# An antibody Fv against a Rap1a immunity protein domain

The target was the Rap1a immunity protein domain-containing protein from Bradyrhizobium sp. STM 3843.

Target sequence: MSARTFLDNYDKYGVPMQDFYEKMLGANENGMSWANAAIEVEGGVKLYCMPDSLALAPQQNVQILRQYVTDHPEHAKRPFGLVLLSALRETFPCPAGKRP

Starting Fv (heavy and light residues prefixed H: and L:, each chain numbered sequentially): VH: EVKLHQSGAELVNPGASVKISCKAPGYIVLIAMMEWVKQRPGHGLEWIGEIRAISGIINYNEKFKDKATFTADTSSNTAYMQLSSLTSDDSAVYYCAKRPLNYWGQGTTVTVSS VL: DIELTQSPSSMYASLGERVTITCKASQDVNNKFNWFQQKPGKSPKTLIYHTDYLQDGVPSRFSGSGSGQDYSLIISSLEFEDMGIYYCLQYNEPPYTFGGGTKLELK

Backbone model:
């Protein structure tokens, strides 16, 4: 499922389906947060640097994805999980020398 | 459709400060890169800078870094730009916009008297 | 700073005419390039973002093209409501910069 298709479906359907899409995106974000933490524990460079006290609400994950697709419409047909990772990296850049 | 709503026109004295608000729906002020733009007749449009509240990123155009200050109140979904030490050169229409500058506020006219 | 040289500065065109406005950047702006319209006393209205993406609610007679340093806005068949001033904008590299504008008037 592309990021474009994800957002189009999220906007098209009512609240029960929106909850499902929010949970799908939240599960992807949670998996990425654990991978990011494992990289750091092993002495690697984090992919993105979220503030330690921040926990994203489901609707905030959707807005992060939407903002990125708007800023980079040429990436809209990429898989939504890859686009979410790219969106998190742009939204929460690491200190200099840590962003790919 | 995204609508950005700015505060009303300001008539102010030289040397004073003014604070312009920009309200957006949902999580836009928190998550988007919010842009600020100045427009004067004969001087075209000028980018003042940008803020992304959720990450604390603020970038000022060097020309405006001693003039403008960006803040945000995410609980009210409102971004602010404060202009300090006002002179006649600061008389302009000021816009907020959301990156990639595809949605614009209605503008706020600032007039510095004298 | 990236300079945007917009051409022409003003033009007259007839209803139904194809109109082309161009903008040249002083360096490659990686397609991070917008076109917007402004009518007297009104806020900017974005027509095209990221070179060739049509903004929601904008008629399909508007299109954009370009790459690298060279970008164009095209109105396929001019309508009366298309009168106003057109600006280009790059957002690739801060400070983001604007073209000088093109005033489009009815012949």
């Amino acid at each position: 499922m592309s990021a474009r298709t994800f957002l189009d479906n999220y906007d098209k359907y009512g609240v029960p389906m929106q909850d499902f899409y929010e949970k799908m995106l939240g599960a992807n974000e949670n998996g990425m947060s654990w991978a990011n933490a494992a990289i750091e524990v092993e002495g690697g460079v984090k992919l993105y640097c979220m503030p330690d006290s921040l926990a994203l609400a489901p609707q905030q994950n959707v807005q992060i994805l939407r903002q990125y697709v708007t800023d980079h419409p040429e990436h809209a047909k990429r898989p939504f999980g890859l686009v979410l990772l790219s969106a998190l990296r742009e939204t929460f850049p690491c200190p200099a020398g840590k962003r790919p | 459709e995204v609508k950005l709503h700015q505060s009303g026109a300001e008539l102010v004295n030289p040397g004073a400060s003014v604070k312009i608000s920009c309200k957006a729906p949902g999580y836009i002020v928190l998550i988007a890169m919010m842009e600020w733009v100045k427009q004067r007749p004969g001087h075209g449009l000028e980018w003042i800078g940008e803020i992304r509240a959720i990450s604390g990123i603020i970038n000022y155009n060097e020309k405006f870094k001693d003039k403008a200050t960006f803040t945000a109140d995410t609980s009210s979904n409102t971004a602010y730009m404060q202009l300090s030490s006002l002179t006649s050169d600061d008389s302009a229409v000021y816009y907020c916009a959301k990156r990639p500058l595809n949605y614009w506020g209605q503008g706020t006219t600032v007039t510095v008297s004298s | 700073d990236i300079e945007l040289t917009q051409s022409p500065s003003s033009m007259y065109a007839s209803l139904g005419e194809r109109v082309t406005i161009t903008c040249k950047a002083s360096q490659d702006v990686n397609n991070k390039f917008n076109w917007f319209q402004q009518k007297p006393g009104k806020s900017p209205k974005t027509l095209i973002y990221h070179t060739d993406y049509l903004q929601d609610g904008v008629p399909s007679r508007f299109s954009g093209s370009g790459s690298g340093q060279d970008y164009s806005l095209i109105i396929s068949s001019l309508e009366f409501e298309d009168m106003g001033i057109y600006y280009c904008l790059q957002y690739n590299e801060p400070p983001y910069t604007f073209g000088g504008g093109t005033k489009l008037e009815l012949k």

All structures and effects on binding described here were computed, and none was measured.

## The heavy-chain loops and CDR-L2

Round 1 scored the H:I28L/H:L30Y/H:I54T/L:Y53H variant; the predicted verdict was inconsequential, and the starting design remained the incumbent. The pose shifted. H:Leu28 packed against target Gln60 and made a backbone hydrogen bond to Gln63, which the isoleucine had only grazed. H:Tyr30 lay against target Leu54, whereas the leucine had met Gln60. H:Thr54 kept target Phe92 but exchanged packing on Leu54 for a hydrogen bond to the Thr91 backbone, and L:His53 stayed on target Pro73.

Elsewhere, H:Arg52 gained a salt bridge to target Glu90, while H:Tyr27 and H:Ile31 left target Gln60. Gains and losses appeared to cancel.

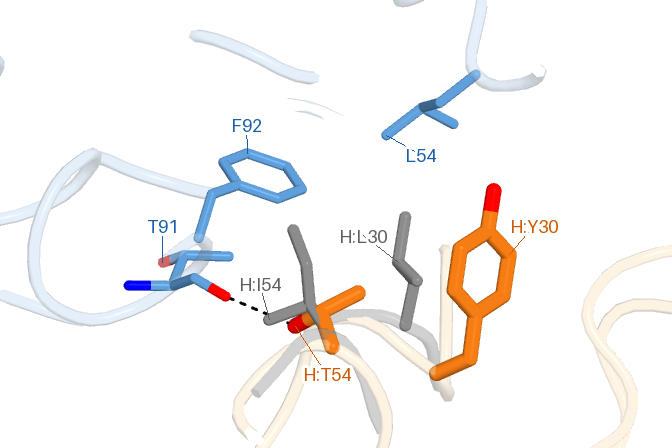
H:I54T and H:L30Y near target Leu54, Thr91 and Phe92, with the old binder laid onto the new pose, old side chains gray, new ones orange and target residues blue. The close-ups each come from a single predicted structure, whose polar contacts are dashed; a bond that most other predictions lack is treated as absent in the text.

In round 2, with L:Y53L alone, affinity was predicted to fall sharply. The tyrosine had rested on target Pro73, and the variant could not be placed reliably. Aromatic rings stack well on proline, so leucine may have fitted that surface less well in this background.

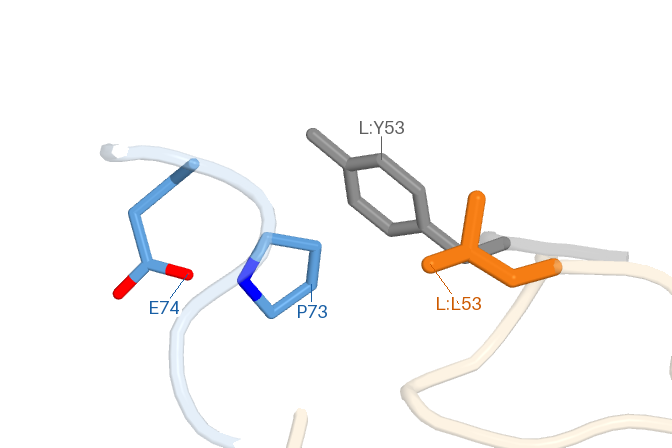
L:Y53L beside target Pro73 and Glu74.

What H:P100Y/H:N102E/L:V29I/L:N92D did to modelled binding in round 3 was weaken it greatly. H:Pro100 had packed against target Thr70 and H:Asn102 had brushed it, while neither light-chain position had a stable contact. No dependable pose emerged, so the loss could not be traced to any one mutation.

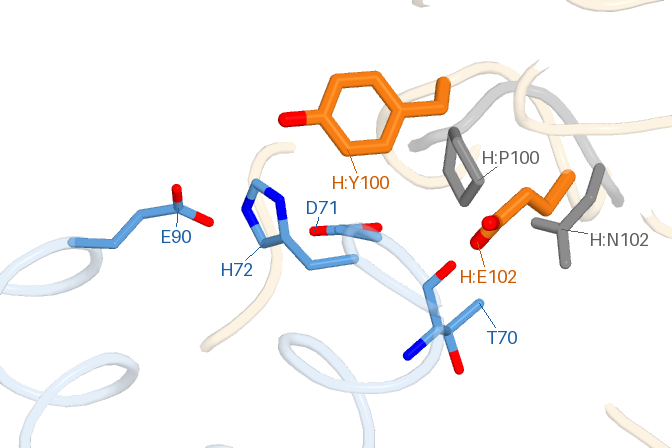
H:P100Y and H:N102E with target Thr70, Asp71, His72 and Glu90.

For H:Y27F/H:P100D/L:Y53L in round 4, the computed binding outlook was neutral, and the incumbent stayed. In a shifted pose, H:Phe27 gave up the tyrosine's packing on target Gln59, Gln60 and Gln63 and only skimmed Gln67. H:Asp100 and L:Leu53 lost their hold on target Thr70 and Pro73, respectively. However, H:Lys98 gained a salt bridge to target Asp71, and H:Ile28 and H:Ile31 found new packing. That rearrangement may explain why L:Y53L, so costly alone, was tolerated here.

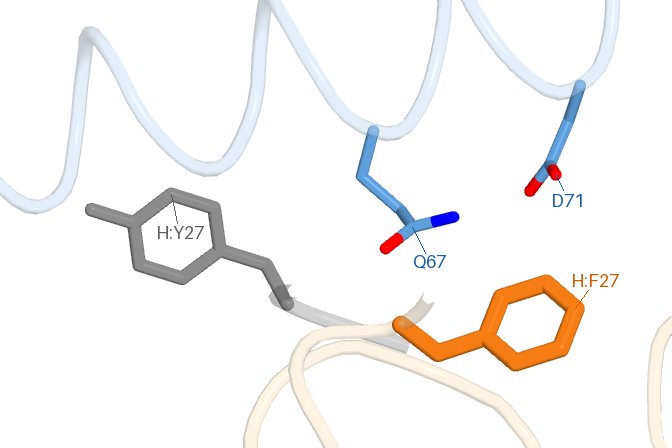
H:Y27F near target Gln67 and Asp71, with the old binder laid onto the new pose.

Round 5 scored H:P100K/L:F33L/L:D52S; the predicted verdict was strongly detrimental. Of the replaced residues, only H:Pro100 had steadily touched the target, at Thr70, and the variant had no trustworthy pose. Removing proline could have loosened CDR-H3, but round 4 had tolerated its loss, so the cause remained open.

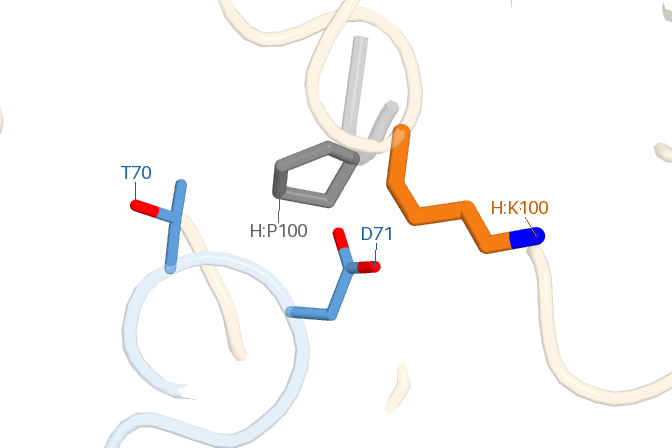
H:P100K near target Thr70 and Asp71, with the variant laid onto the earlier design's pose.

## Around CDR-H1 and CDR-H3

In round 6, with H:L30F/H:M33Y/H:R99H/L:H50F, affinity was predicted to increase, and this variant became the incumbent. H:Met33 had lacked a steady partner, whereas H:Tyr33 packed against target Arg99 and hydrogen-bonded to it, a pairing suited to a ring bearing a hydroxyl. The unchanged H:Glu50 gained a salt bridge to the same arginine. H:His99 kept the backbone hydrogen bond to target Gln67 but no longer packed on Asp71.

H:Phe30 stayed on target Gln60. L:Phe50 kept target Pro73 and replaced the histidine's hydrogen bond to Glu74 with packing. Engaging target Arg99 was a plausible source of the gain, although no mutation was tested alone.

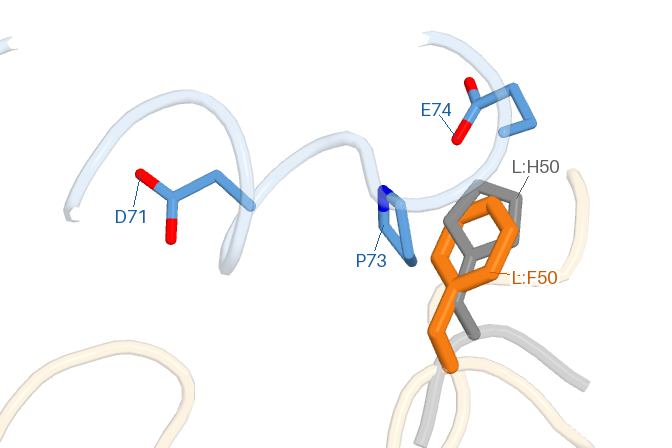
L:H50F with target Asp71, Pro73 and Glu74.

What H:N102D did to predicted binding in round 7 was strengthen it, and the mutation was carried forward. Asparagine and aspartate both merely grazed target Thr70, so the direct contacts did not explain the gain. H:Ala32 regained the packing on target Gln67 seen in the starting design, perhaps because the added charge subtly adjusted the loops.

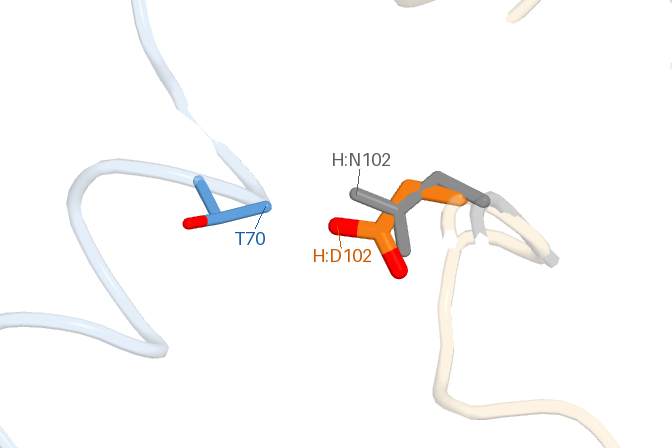
H:N102D beside target Thr70.

## Target Arg99 and the glutamine-rich helix

For H:Y27H/L:Y49F/L:Y96F in round 8, the computed binding outlook was negative. H:His27 preserved the packing on target Gln59 and Gln60, and L:Phe49 still brushed target Thr70, though no longer Pro73. L:Tyr96 had hydrogen-bonded to target Arg99, which phenylalanine scarcely reached. That missing hydroxyl was the likeliest cause, though it was not isolated.

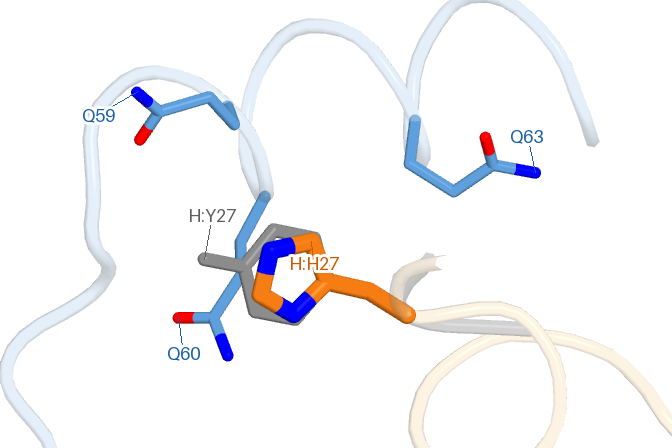
H:Y27H with target Gln59, Gln60 and Gln63.

Round 9 scored H:E50Q; the predicted verdict was severely detrimental. H:Glu50 had formed a salt bridge with target Arg99, while glutamine made no lasting contact. H:Tyr27 and H:Phe30 also came off target Gln60. Because glutamine keeps roughly the shape of glutamate without its charge, this single mutation suggested that the charge itself mattered.

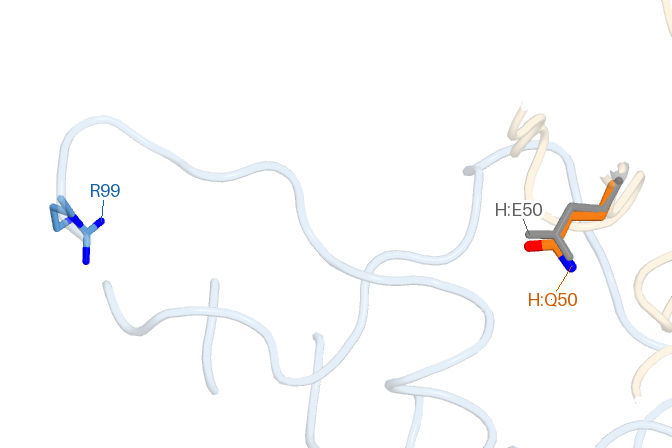
H:E50Q beside target Arg99.

In round 10, with H:Y27F/H:G56N/L:F50Y/L:Y96L, affinity was expected to drop steeply. L:Tyr50 kept its packing and added a hydrogen bond to target Glu74, but L:Leu96 lost the one to target Arg99. H:Phe27 left target Gln59 and Gln60 for a glancing contact with Gln63, and H:Asn56 lost the glycine's faint touch on target Gly97. Although H:Ile28 gained contacts on the helix, H:Phe30, H:Ala32 and H:Ile54 all lost packing there. The new hydrogen bonds apparently could not offset such widespread losses.

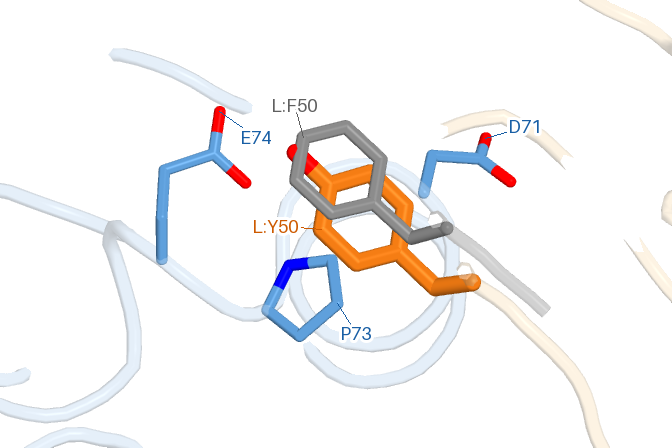
L:F50Y with target Asp71, Pro73 and Glu74.

What H:Y27H/H:A32H/H:H99P/L:Y53M did to modelled binding in round 11 was weaken it drastically, leaving no credible pose. H:Tyr27 had rested on target Gln59 and Gln60, H:Ala32 on target Gln67, and L:Tyr53 on target Pro73. H:His99 had hydrogen-bonded to target Arg99 and, through its backbone, to Gln67. Proline restricts the backbone and lacks an amide hydrogen, so H:Pro99 may have disrupted that arrangement. The bulkier H:His32 may also have crowded the helix.

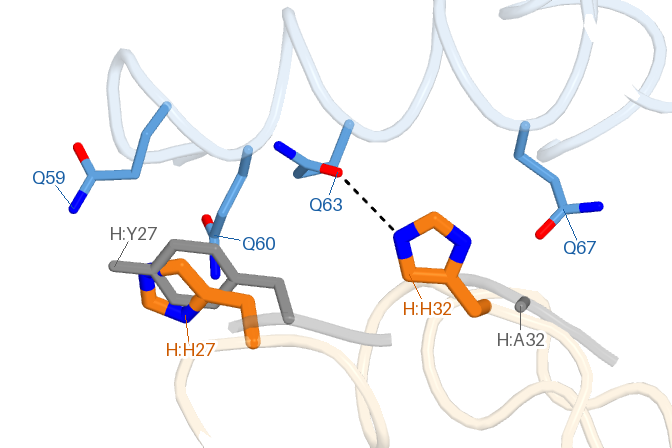
H:Y27H and H:A32H with target Gln59, Gln60, Gln63 and Gln67.

For H:Y27S/H:A32S/L:Y49V/L:F50Y in round 12, the predicted binding outlook was strongly negative. The variant had no settled pose. It lacked the H:Tyr27 ring that had covered target Gln59 and Gln60, and the L:Tyr49 ring near target Thr70 and Pro73. It also added hydroxyls to side chains that had packed on target Gln67, Pro73 and Glu74. L:F50Y had now appeared in two large losses, but never alone.

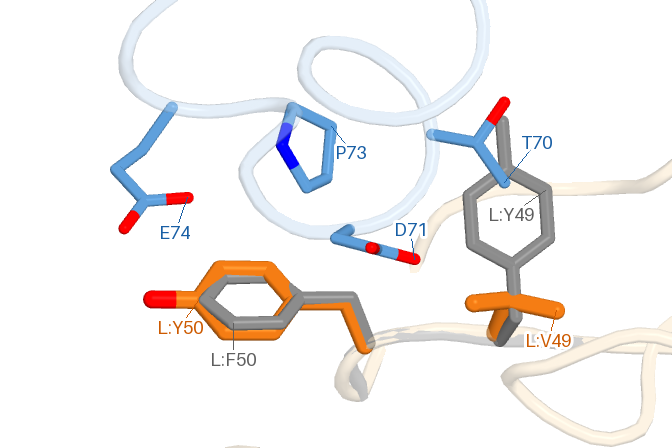
L:F50Y and L:Y49V near target Thr70, Asp71, Pro73 and Glu74, with the variant laid onto the earlier design's pose.

## The target's C-terminal segment

Round 13 scored H:Y33M/H:D102N/L:Y96F; the computed verdict was heavily detrimental. The mutations removed the H:Tyr33 ring and the L:Tyr96 hydroxyl, both partners of target Arg99, and undid the round 7 improvement near target Thr70. No reliable complex was obtained, and any of the three could have contributed.

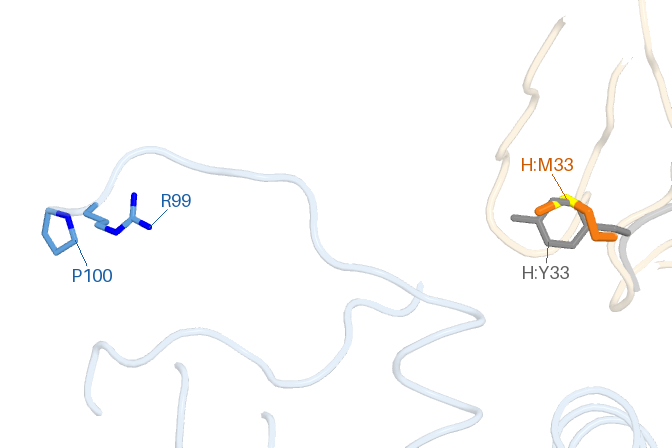
H:Y33M with target Arg99 and Pro100.

In round 14, with H:R52N/H:K98Y/L:Y96F, affinity was predicted to decrease greatly. Each replaced residue had made a hydrogen bond: H:Arg52 to target Thr91, against which it also packed, H:Lys98 to target Gln67, and L:Tyr96 to target Arg99. A shorter asparagine, a stiffer tyrosine and a nonpolar phenylalanine probably could not reproduce them, though the pose was too uncertain to check.

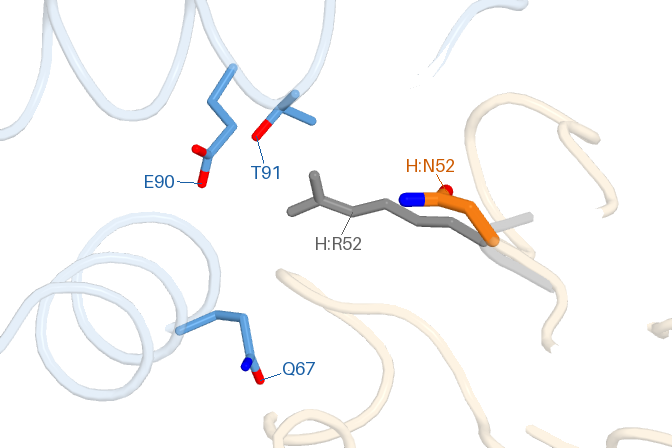
H:R52N near target Gln67, Glu90 and Thr91, with the variant laid onto the earlier design's pose.

What H:Y33K did to predicted binding in round 15 was weaken it severely. The tyrosine had lain against target Arg99, and this mutation alone left the Fv without a convincing placement. Lysine removed a flat packing surface and presumably brought a positive charge close to the arginine. Together with the methionine variants, this pointed to a preference for an aromatic side chain here.

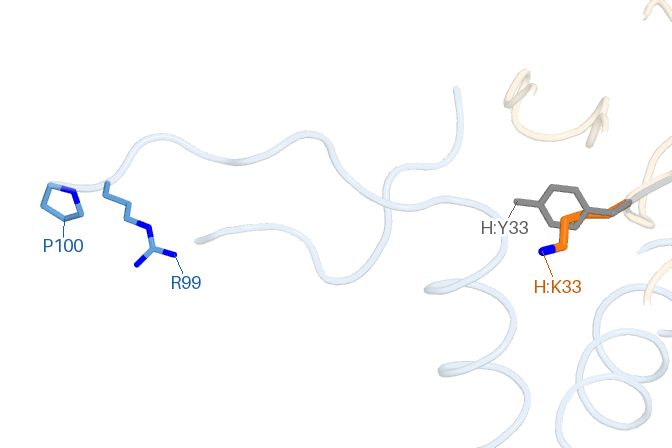
H:Y33K with target Arg99 and Pro100.

## From target Gln67 to Glu74

For H:A32P/L:K32R/L:Y53I in round 16, the computed binding outlook was positive, and the variant became the incumbent. L:Lys32 had made no steady contact, whereas L:Arg32 formed a salt bridge with target Glu74 and hydrogen bonds to His72 and the Asp71 backbone. Arginine's broad guanidinium group can span several acceptors, which suited this acidic patch.

H:Pro32 kept the packing on target Gln67, and L:Ile53 kept target Pro73, so a ring was not essential there. Elsewhere, H:Ile54 regained target Leu54 but left Thr91, H:Ile57 packed on target Pro93, and H:Tyr27 moved from target Gln59 and Gln60 to Gln63. The arginine was the most visible change, but its share of the gain was not isolated.

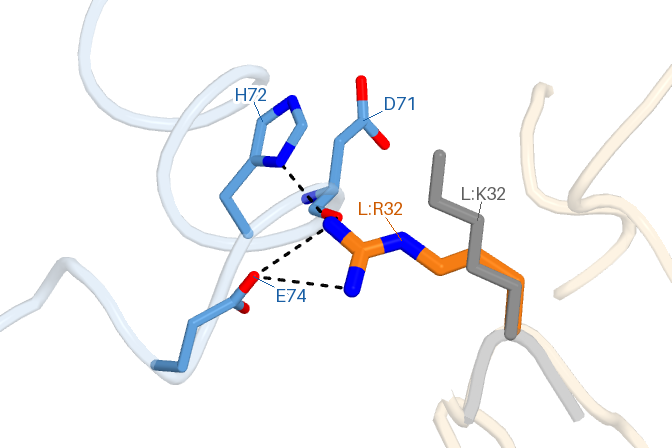
L:K32R with target Asp71, His72 and Glu74.

## The whole interface

The round 16 design was the best overall, with a confidently modelled interface and far better predicted binding than the start. It carried H:L30F/H:A32P/H:M33Y/H:R99H/H:N102D/L:K32R/L:H50F/L:Y53I.

Final Fv: VH: EVKLHQSGAELVNPGASVKISCKAPGYIVFIPYMEWVKQRPGHGLEWIGEIRAISGIINYNEKFKDKATFTADTSSNTAYMQLSSLTSDDSAVYYCAKHPLDYWGQGTTVTVSS VL: DIELTQSPSSMYASLGERVTITCKASQDVNNRFNWFQQKPGKSPKTLIYFTDILQDGVPSRFSGSGSGQDYSLIISSLEFEDMGIYYCLQYNEPPYTFGGGTKLELK

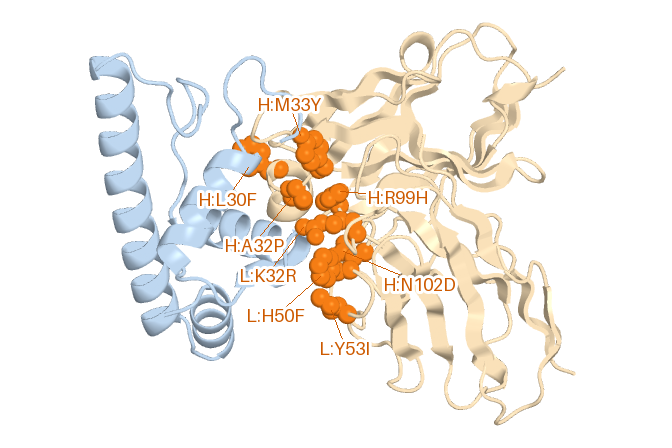
The final complex, with the target pale blue, the binder pale orange and side chains that differ from the start as orange spheres.

Along the target helix from Gln60 to Thr70, the predictions favored aromatic and nonpolar packing from H:Tyr27, H:Phe30, H:Ile31, H:Pro32 and H:Pro100, with hydrogen bonds to target Gln67 from H:Lys98 and the H:His99 backbone. Nearby, H:Asp102 was preferred to asparagine. In CDR-H2, H:Ile54, H:Ser55 and H:Ile57 covered the hydrophobic target residues Leu54, Ile64, Phe92 and Pro93, while H:Arg52 supplied a long hydrogen-bond donor for target Thr91. At target Asp71 to Glu74, the favored combination was the positive L:Arg32 with nonpolar packing from L:Phe50 and L:Ile53.

The predictions also favored an acid at H:Glu50, an aromatic ring at H:Tyr33 and, less certainly, the hydroxyl of L:Tyr96. These met target Arg99 in intermediate designs and were all retained, although that arginine was not among the final model's main contacts.

The clearest changes to avoid were neutralizing H:Glu50, putting lysine in place of H:Tyr33, and making L:Y53L alone in the starting background. Combinations that removed established hydrogen bonds to target Gln67, Thr91 or Arg99 were also predicted to bind more weakly.